# Antibody mutations against a KTSC domain-containing protein

The target is a bacterial KTSC domain-containing protein: MNMIKVESSNLESVGYEDSQNELYVEFKHGGTYKYLNVDKGIYDNLLIAESKGKFFDQNIKKAGYKYTKI

The starting antibody Fv, with each chain numbered sequentially: VH: EVQLQQSGPELVKPGASVKISCKASGYTYTSYPSHWVKQSHGKSLEWVGYTRSVTGSTGYNQKFKSKATLTLDNSSRTAYMELRSLTSEDSAVYYCVREVLTEPNWYFAYWGQGTTLTVSS VL: DIKMTQSPSSMYASLGERVTITCKASQGIDEFLSWFQQKPGKSPKTLIYRASNLADGVPSRFSGSGSGQDYSLTISSLEYEDMGIYYCLQDYGNSYTFGAGTKLELK

Predicted starting complex, target first:
């Protein structure tokens, strides 16, 4: 699983683990988080979103995915 | 305080469909995931699935994927579960549940009062 | 699906007793486990989430612990109002699963 640097005021990098459907999000100021049971399509849409921070907030943070700080 | 009010009991014949509603009042939690839980024989609990308010996306327990259709009407703050091709095995109490985000994670915070479904030939 | 094995299926206990109920998952669930109480004729009520976090309004005599596959709910001193059925739930997997329940009855 590779982390991809993204252009965002809040996000440093993101990654996805296909075998477990896990989304990884590294924040510029807050560490790295693993989100469980996230469909690949959500990750793909995050990568192409105009505002990745807004996309993350609406579609991941507030969507009810369980998460762990790593 | 959020309160979840479910539609009343249903008595239906095999082969029919039924649509159970769950209306939220109190706080405005239209953006939080709605879940449904089946309780059989006053005991056995099974997770049916969820609807996410913000995206409208749904997820299902594989056992219920061909049985249930979950929808949400944000304007009325009402979640719906439609059960189709009913058999006696579908007789149960069905609960709606809303998750709330708190430290350190989401959890099942608010439960509806339950809707009793009886499928009788 | 992740299977939850809850023990015991029922038990009797006296007021003031320390009560422990367990759930074992068929795989590690990284503390994504909740405990619920259901009284006769009522909806379930959440007691514990993420293995050890007390839900709002739940008395401090309730506590949860565990890691990996093995989890416990403890009532430090049983009160009359604690009678009912207790369930665990794993919310780690794609499909959430409940334990079979533990009926707690007064001796």
């Amino acid at each position: 699983m590779n982390m991809i640097k993204v252009e965002s005021s809040n996000l440093e990098s993101v990654g996805y683990e296909d075998s477990q459907n896990e989304l990884y999000v590294e924040f510029k100021h807050g560490g790295t988080y693993k989100y469980l049971n996230v469909d690949k399509g959500i990750y793909d849409n995050l990568l192409i979103a105009e505002s990745k921070g807004k996309f993350f907030d609406q579609n991941i943070k507030k969507a009810g995915y369980k998460y762990t700080k790593i | 305080e959020v309160q979840l009010q479910q539609s009343g009991p249903e008595l239906v014949k095999p082969g029919a469909s039924v649509k159970i509603s769950c209306k939220a009042s109190g706080y405005t939690y239209t953006s939080y995931p709605s879940h449904w839980v089946k309780q059989s024989h006053g005991k056995s609990l099974e997770w049916v699935g969820y609807t996410r308010s913000v995206t409208g996306s749904t997820g299902y327990n594989q056992k219920f994927k061909s049985k249930a259709t979950l929808t949400l009407d944000n304007s009325s703050r009402t979640a719906y579960m439609e059960l189709r091709s009913l058999t006696s095995e579908d007789s149960a109490v069905y609960y709606c549940v809303r998750e709330v985000l708190t430290e350190p994670n989401w959890y099942f915070a608010y439960w509806g009062q339950g809707t009793t479904l009886t499928v009788s030939s | 699906d992740i299977k939850m094995t809850q023990s015991p299926s029922s038990m009797y206990a006296s007021l003031g007793e320390r009560v422990t109920i367990t759930c074992k998952a068929s795989q590690g669930i990284d503390e994504f486990l909740s405990w619920f109480q259901q009284k006769p004729g009522k909806s379930p009520k959440t007691l514990i989430y993420r293995a050890s976090n007390l839900a709002d309004g739940v008395p401090s005599r309730f506590s949860g612990s565990g890691s990996g596959q093995d989890y416990s709910l403890t009532i430090s001193s049983l009160e009359y109002e604690d009678m009912g059925i207790y369930y665990c739930l794993q919310d780690y997997g794609n499909s959430y699963t409940f334990g079979a329940g533990t009926k707690l009855e007064l001796k």

All structures and changes in binding described here are computed, not measured.

## Light Y92->H

In CDR-L3, light Y92 rests against target L36, and its backbone hydrogen-bonds to target N37. With histidine here, the mutant is predicted to bind more weakly than the starting design, which remains the reference. The model cannot place it reliably on the target. A smaller, more polar ring probably covers the leucine less well.

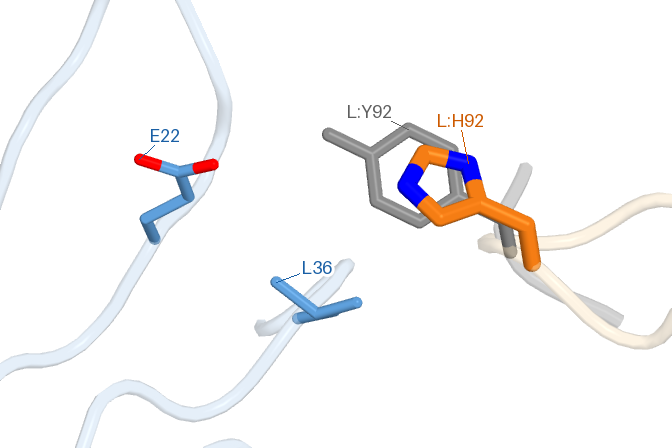
Light Y92->H near target E22 and L36, with the old side chain in gray, the new one in orange and target residues in blue. Dashes in these pictures mark polar contacts in a single prediction; some don't hold up in repeat predictions, and the text doesn't count them.

## Heavy R52->S

Heavy R52, in CDR-H2, lies against target A63 and Y65 and hydrogen-bonds to the A63 backbone. The mutation to serine is predicted to be damaging, and the binding geometry becomes uncertain. Serine is likely too short to reach this target loop.

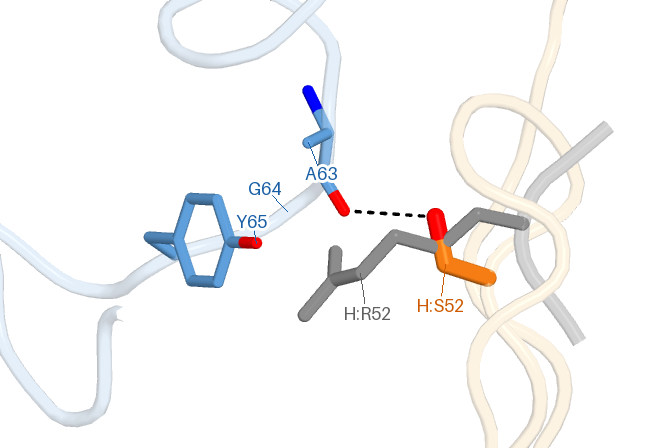
Heavy R52->S with target A63, G64 and Y65.

## Light R50->W

Light R50, in CDR-L2, only grazes target Y67 and T68. The tryptophan mutant is inferior by the score and has no dependable modelled position. The arginine's faint contacts do not explain this, though a rigid indole may be hard to accommodate at this edge.

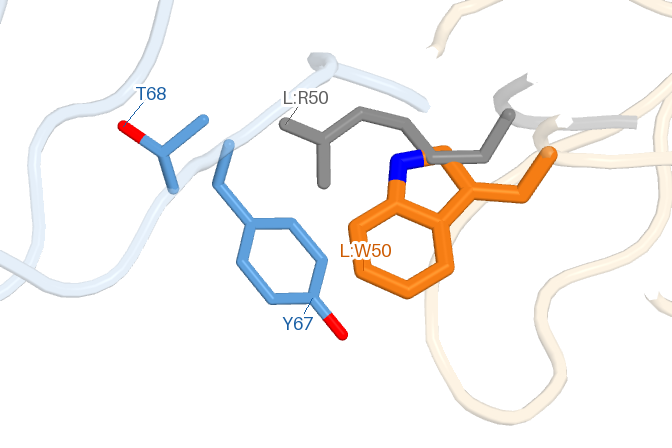
Light R50->W with target Y67 and T68.

## Light Y96->G

Light Y96, in CDR-L3, makes marginal contact with target K66. When glycine replaces it, the modelled interface deteriorates and no clear arrangement emerges. Removing the ring may leave a gap beside the lysine and loosen the antibody loop.

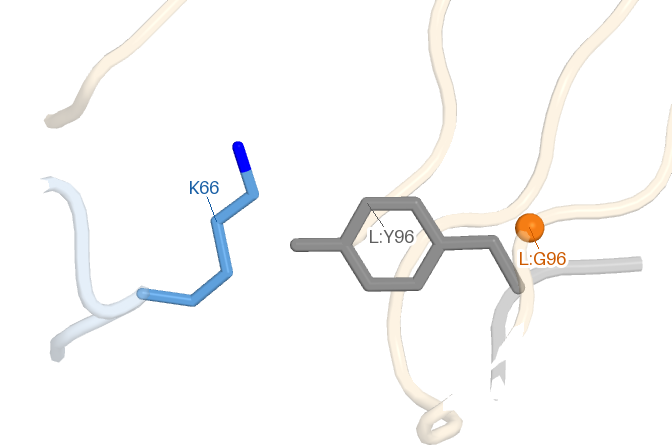
Light Y96->G with target K66.

## Heavy S31->G + heavy Y107->R

Heavy S31 in CDR-H1 brushes target K62, and heavy Y107 in CDR-H3 brushes target K66. The pair is predicted to be tolerated, scoring about level with the reference, and is not carried forward. G31 still skims K62, R107 has no lasting target contact, and heavy R52 gains a hydrogen bond to the target G64 backbone. Both mutated positions seem peripheral.

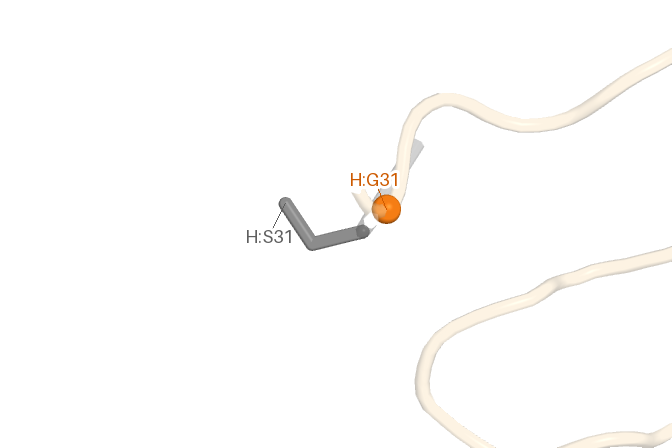
Heavy S31->G, with no target residue close enough to be drawn.

## Heavy V54->I

Heavy V54, in CDR-H2, sits just within reach of target Q58. Isoleucine leaves predicted binding essentially unchanged, so the reference keeps valine. The longer side chain touches target Q58, N59 and K62, all lightly. These polar neighbours probably offer little reward for extra hydrocarbon.

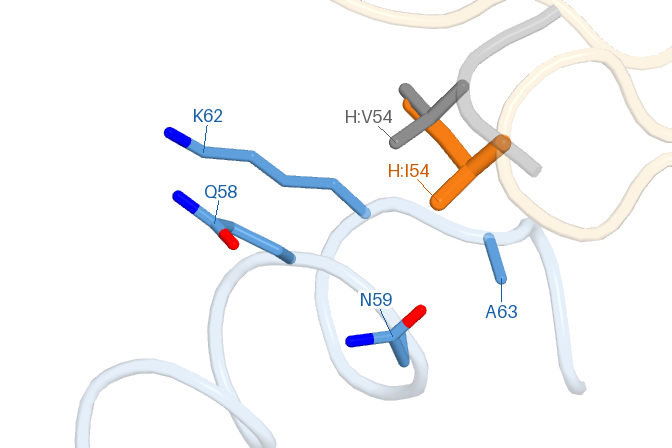
Heavy V54->I with target Q58, N59, K62 and A63.

## Heavy R52->E + light D30->L

Heavy R52 engages target A63 and Y65, while light D30, in CDR-L1, lightly touches target T68. The double mutant is predicted to bind more weakly, and its contacts cannot be assigned with confidence. Glutamate cannot donate a hydrogen bond to a backbone carbonyl and, like serine, lacks arginine's reach. That could suffice as an explanation, but the share of light L30 is unknown.

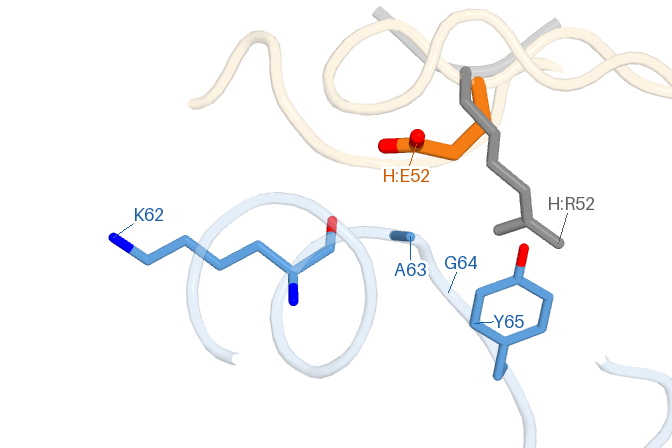
Heavy R52->E, laid onto the reference pose, with target K62, A63, G64 and Y65.

## Heavy W106->E

Heavy W106, in CDR-H3, packs against target K62, G64 and K66, and its backbone hydrogen-bonds to K66. Glutamate is predicted to be severely damaging, leaving no well-defined complex. Although the nearby lysines might seem to invite an acid, the site appears to need a broad ring against their aliphatic stems and the exposed backbone at glycine.

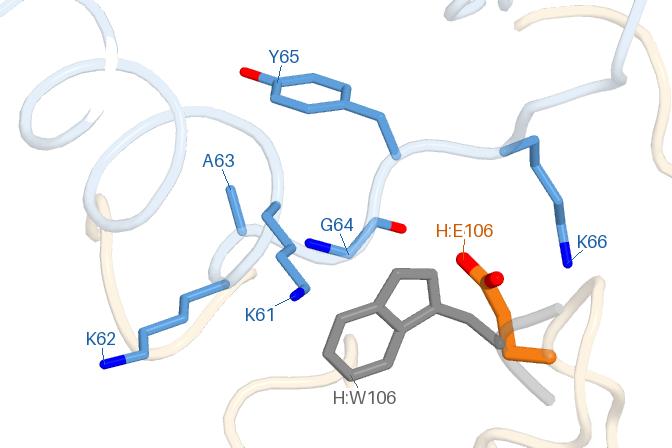
Heavy W106->E with target K61, K62, A63, G64, Y65 and K66.

## Light F32->M + light Y92->H

Light F32, in CDR-L1, contacts target L36 and K66, and light Y92 shares the same leucine. This mutant is inferior by the score, with an unresolved binding mode. Altering both rings plausibly weakens the cover over L36. Histidine is already unfavorable alone, however, so the methionine cannot be judged separately.

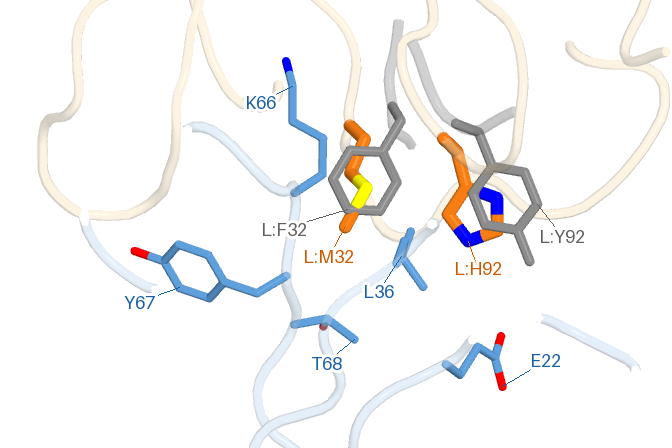
Light F32->M + light Y92->H with target E22, L36, K66, Y67 and T68.

## Heavy N105->W + heavy W106->D

In CDR-H3, heavy N105 lies against target K66 and Y67 and hydrogen-bonds to the Y67 backbone. Its neighbour W106 spans target K62, G64 and K66. The modelled interface deteriorates sharply, and the antibody finds no convincing placement. The result echoes glutamate at 106, suggesting that a tryptophan one position earlier cannot stand in for the lost ring.

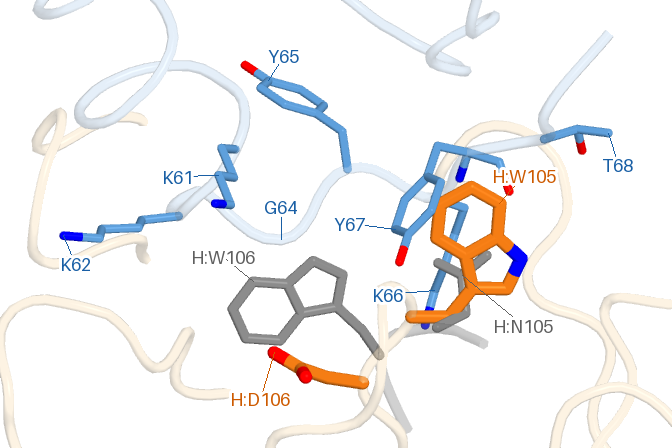
Heavy N105->W + heavy W106->D, laid onto the reference pose, with target K61, K62, G64, Y65, K66, Y67 and T68.

## Heavy E99->W + light N94->T

Heavy E99, in CDR-H3, forms a salt bridge with target K66, and light N94, in CDR-L3, rests on target N37. Predicted binding is far weaker with these mutations, and the model settles on no trustworthy orientation. Exchanging the lysine's charge partner for a bulky neutral ring is the likelier cause, although neither mutation is tested alone.

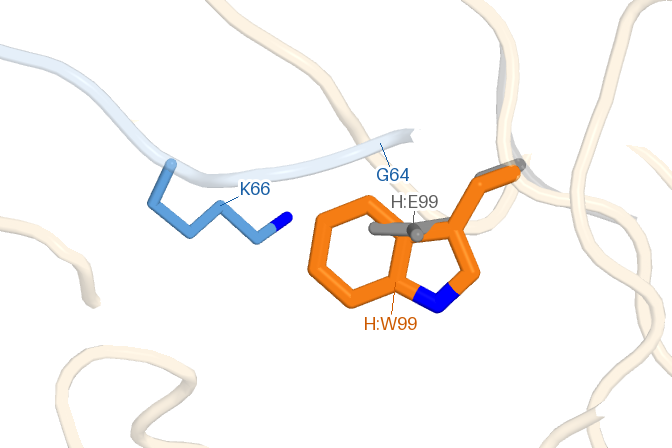
Heavy E99->W, laid onto the reference pose, with target G64 and K66.

## Heavy N105->Y + light F32->N

Heavy N105 contacts target K66 and Y67, while light F32 lies across target L36 and K66. The combination is predicted to be highly damaging, and its fit to the target is uncertain. Tyrosine may crowd position 105, as tryptophan might, and asparagine at light 32 offers L36 little nonpolar surface. Their effects cannot be separated.

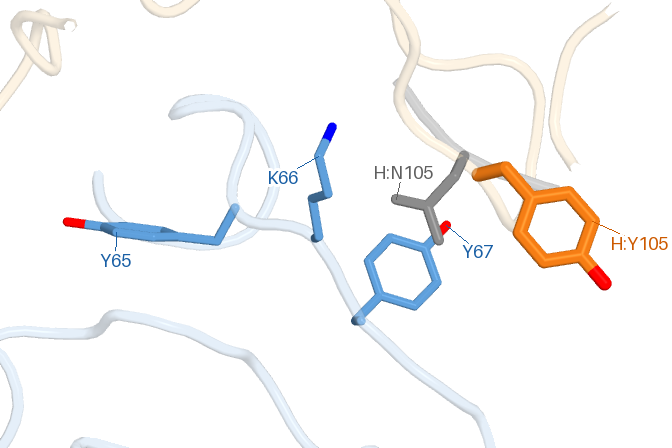
Heavy N105->Y with target Y65, K66 and Y67.

## Heavy V100->I + light N94->L

Heavy V100, in CDR-H3, has no persistent contact with the target, and light N94 lies against target N37. This mutant is superior by the score and becomes the reference, carrying both mutations forward. I100 still makes no steady contact, L94 keeps the packing on N37, and heavy N105 stops packing against target K66. The contacts do not explain the gain. Either better support for CDR-H3 or more nonpolar surface at light 94 could contribute.

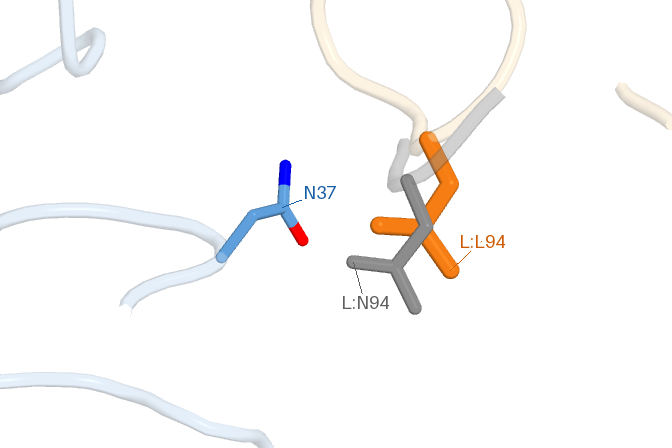
Light N94->L with target N37.

## Heavy E103->P

Heavy E103, in CDR-H3, makes only glancing contact with target Y67. Proline is predicted to be advantageous and joins the reference.

P103 has no stable target contact itself, but its surroundings shift. Heavy P104 now packs against target Y67, while light D30 hydrogen-bonds to target T68 and light F32 packs against it. Y67 loses its packing with heavy L101 and its hydrogen bonds with the heavy P104 backbone and heavy N105. Because proline restricts the backbone, it may favor a loop shape that fits better overall despite those losses.

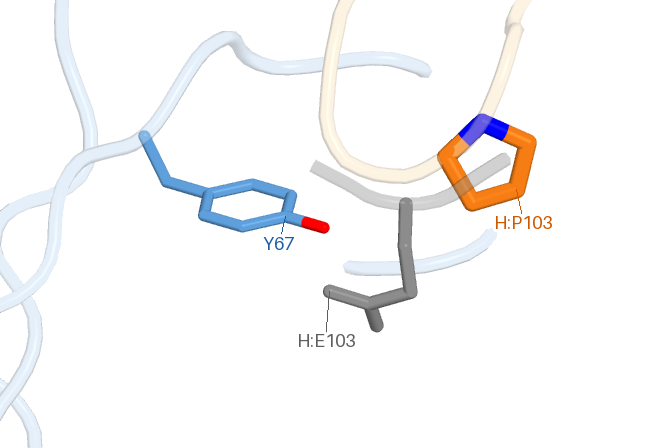
Heavy E103->P with target Y67.

## Light Y92->D

In the current reference, light Y92 hydrogen-bonds to target K34 and packs against target L36. The aspartate mutant is predicted to bind much more weakly and is not retained. Its position on the target is poorly defined. Aspartate could in principle pair with K34, but it offers little to L36 and brings negative charge near target E22. As with histidine, the tyrosine's large ring appears to be missed.

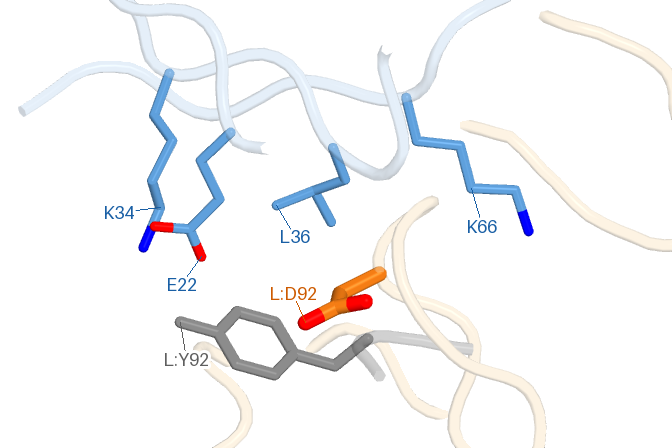
Light Y92->D, laid onto the reference pose, with target E22, K34, L36 and K66.

## Heavy P33->L

Heavy P33, in CDR-H1, makes no sustained contact with the target. With leucine, the modelled interface improves greatly, and the mutant becomes the reference.

L33 also lacks a steady target contact. Heavy P103 takes over from heavy P104 in packing against target Y67, and two hydrogen bonds disappear: heavy R52 to the target G64 backbone, and light D30 to target T68. These changes do not account for so large a gain. Leucine may act indirectly, filling space between the antibody loops or freeing the CDR-H1 backbone.

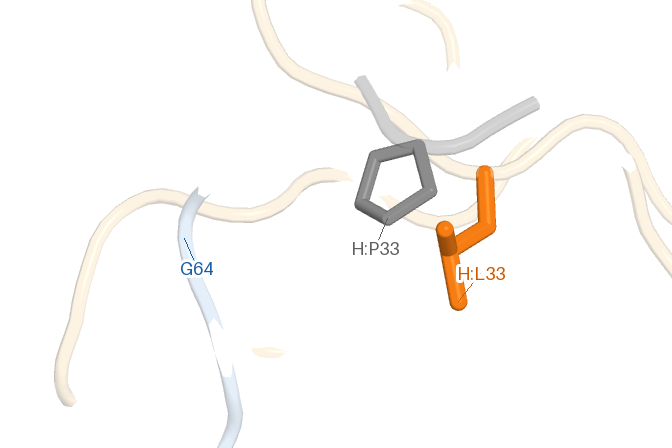
Heavy P33->L with target G64.

## The resulting antibody

The best design overall carries heavy P33->L + heavy V100->I + heavy E103->P + light N94->L. It is predicted to bind far more tightly than the starting design, and its interface is modelled with confidence.

Its sequence is: VH: EVQLQQSGPELVKPGASVKISCKASGYTYTSYLSHWVKQSHGKSLEWVGYTRSVTGSTGYNQKFKSKATLTLDNSSRTAYMELRSLTSEDSAVYYCVREILTPPNWYFAYWGQGTTLTVSS VL: DIKMTQSPSSMYASLGERVTITCKASQGIDEFLSWFQQKPGKSPKTLIYRASNLADGVPSRFSGSGSGQDYSLTISSLEYEDMGIYYCLQDYGLSYTFGAGTKLELK

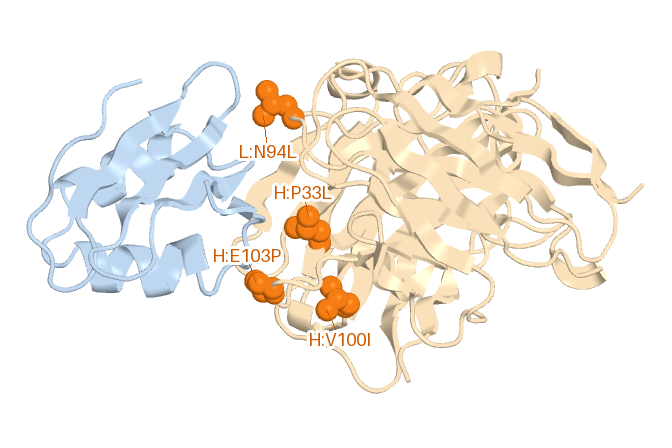
The whole final complex, with the target in pale blue, the antibody in pale orange and side chains that differ from the start as orange spheres.

## What the target asks of a binder

The predictions favor surrounding target K66 with both acids and aromatic rings. In the final model, heavy E99 and light D91 form salt bridges to it, light Y96 hydrogen-bonds to it, and heavy W106 and light F32 pack against it.

On one side, the target loop from A63 to Y65 suits side chains that combine packing with hydrogen bonding to its backbone. Heavy R52 bonds to A63, heavy W106 bonds to G64, and both lie against Y65. Small nonpolar residues complete this side, with heavy V54 on A63, L101 on G64 and P103 on nearby Y67.

On the other side, target L36 favors aromatic cover from light F32 and Y92. Target K34 takes a hydrogen bond from light Y92 and a salt bridge from light D30. The light G93 backbone bonds to target N37, and light L94 now rests on target Q20 and N21.

The predictions argue against replacing heavy W106 or light Y92 with acids, even beside lysines, and against shortening heavy R52, stripping the ring from light Y96 or putting tryptophan at light 50. Bulky rings at heavy 99 and 105 are suspect, though tested only alongside other mutations. What they favor is keeping the central contacts and adjusting the loops around them, with leucine at heavy 33, proline at heavy 103, and heavy I100 together with light L94.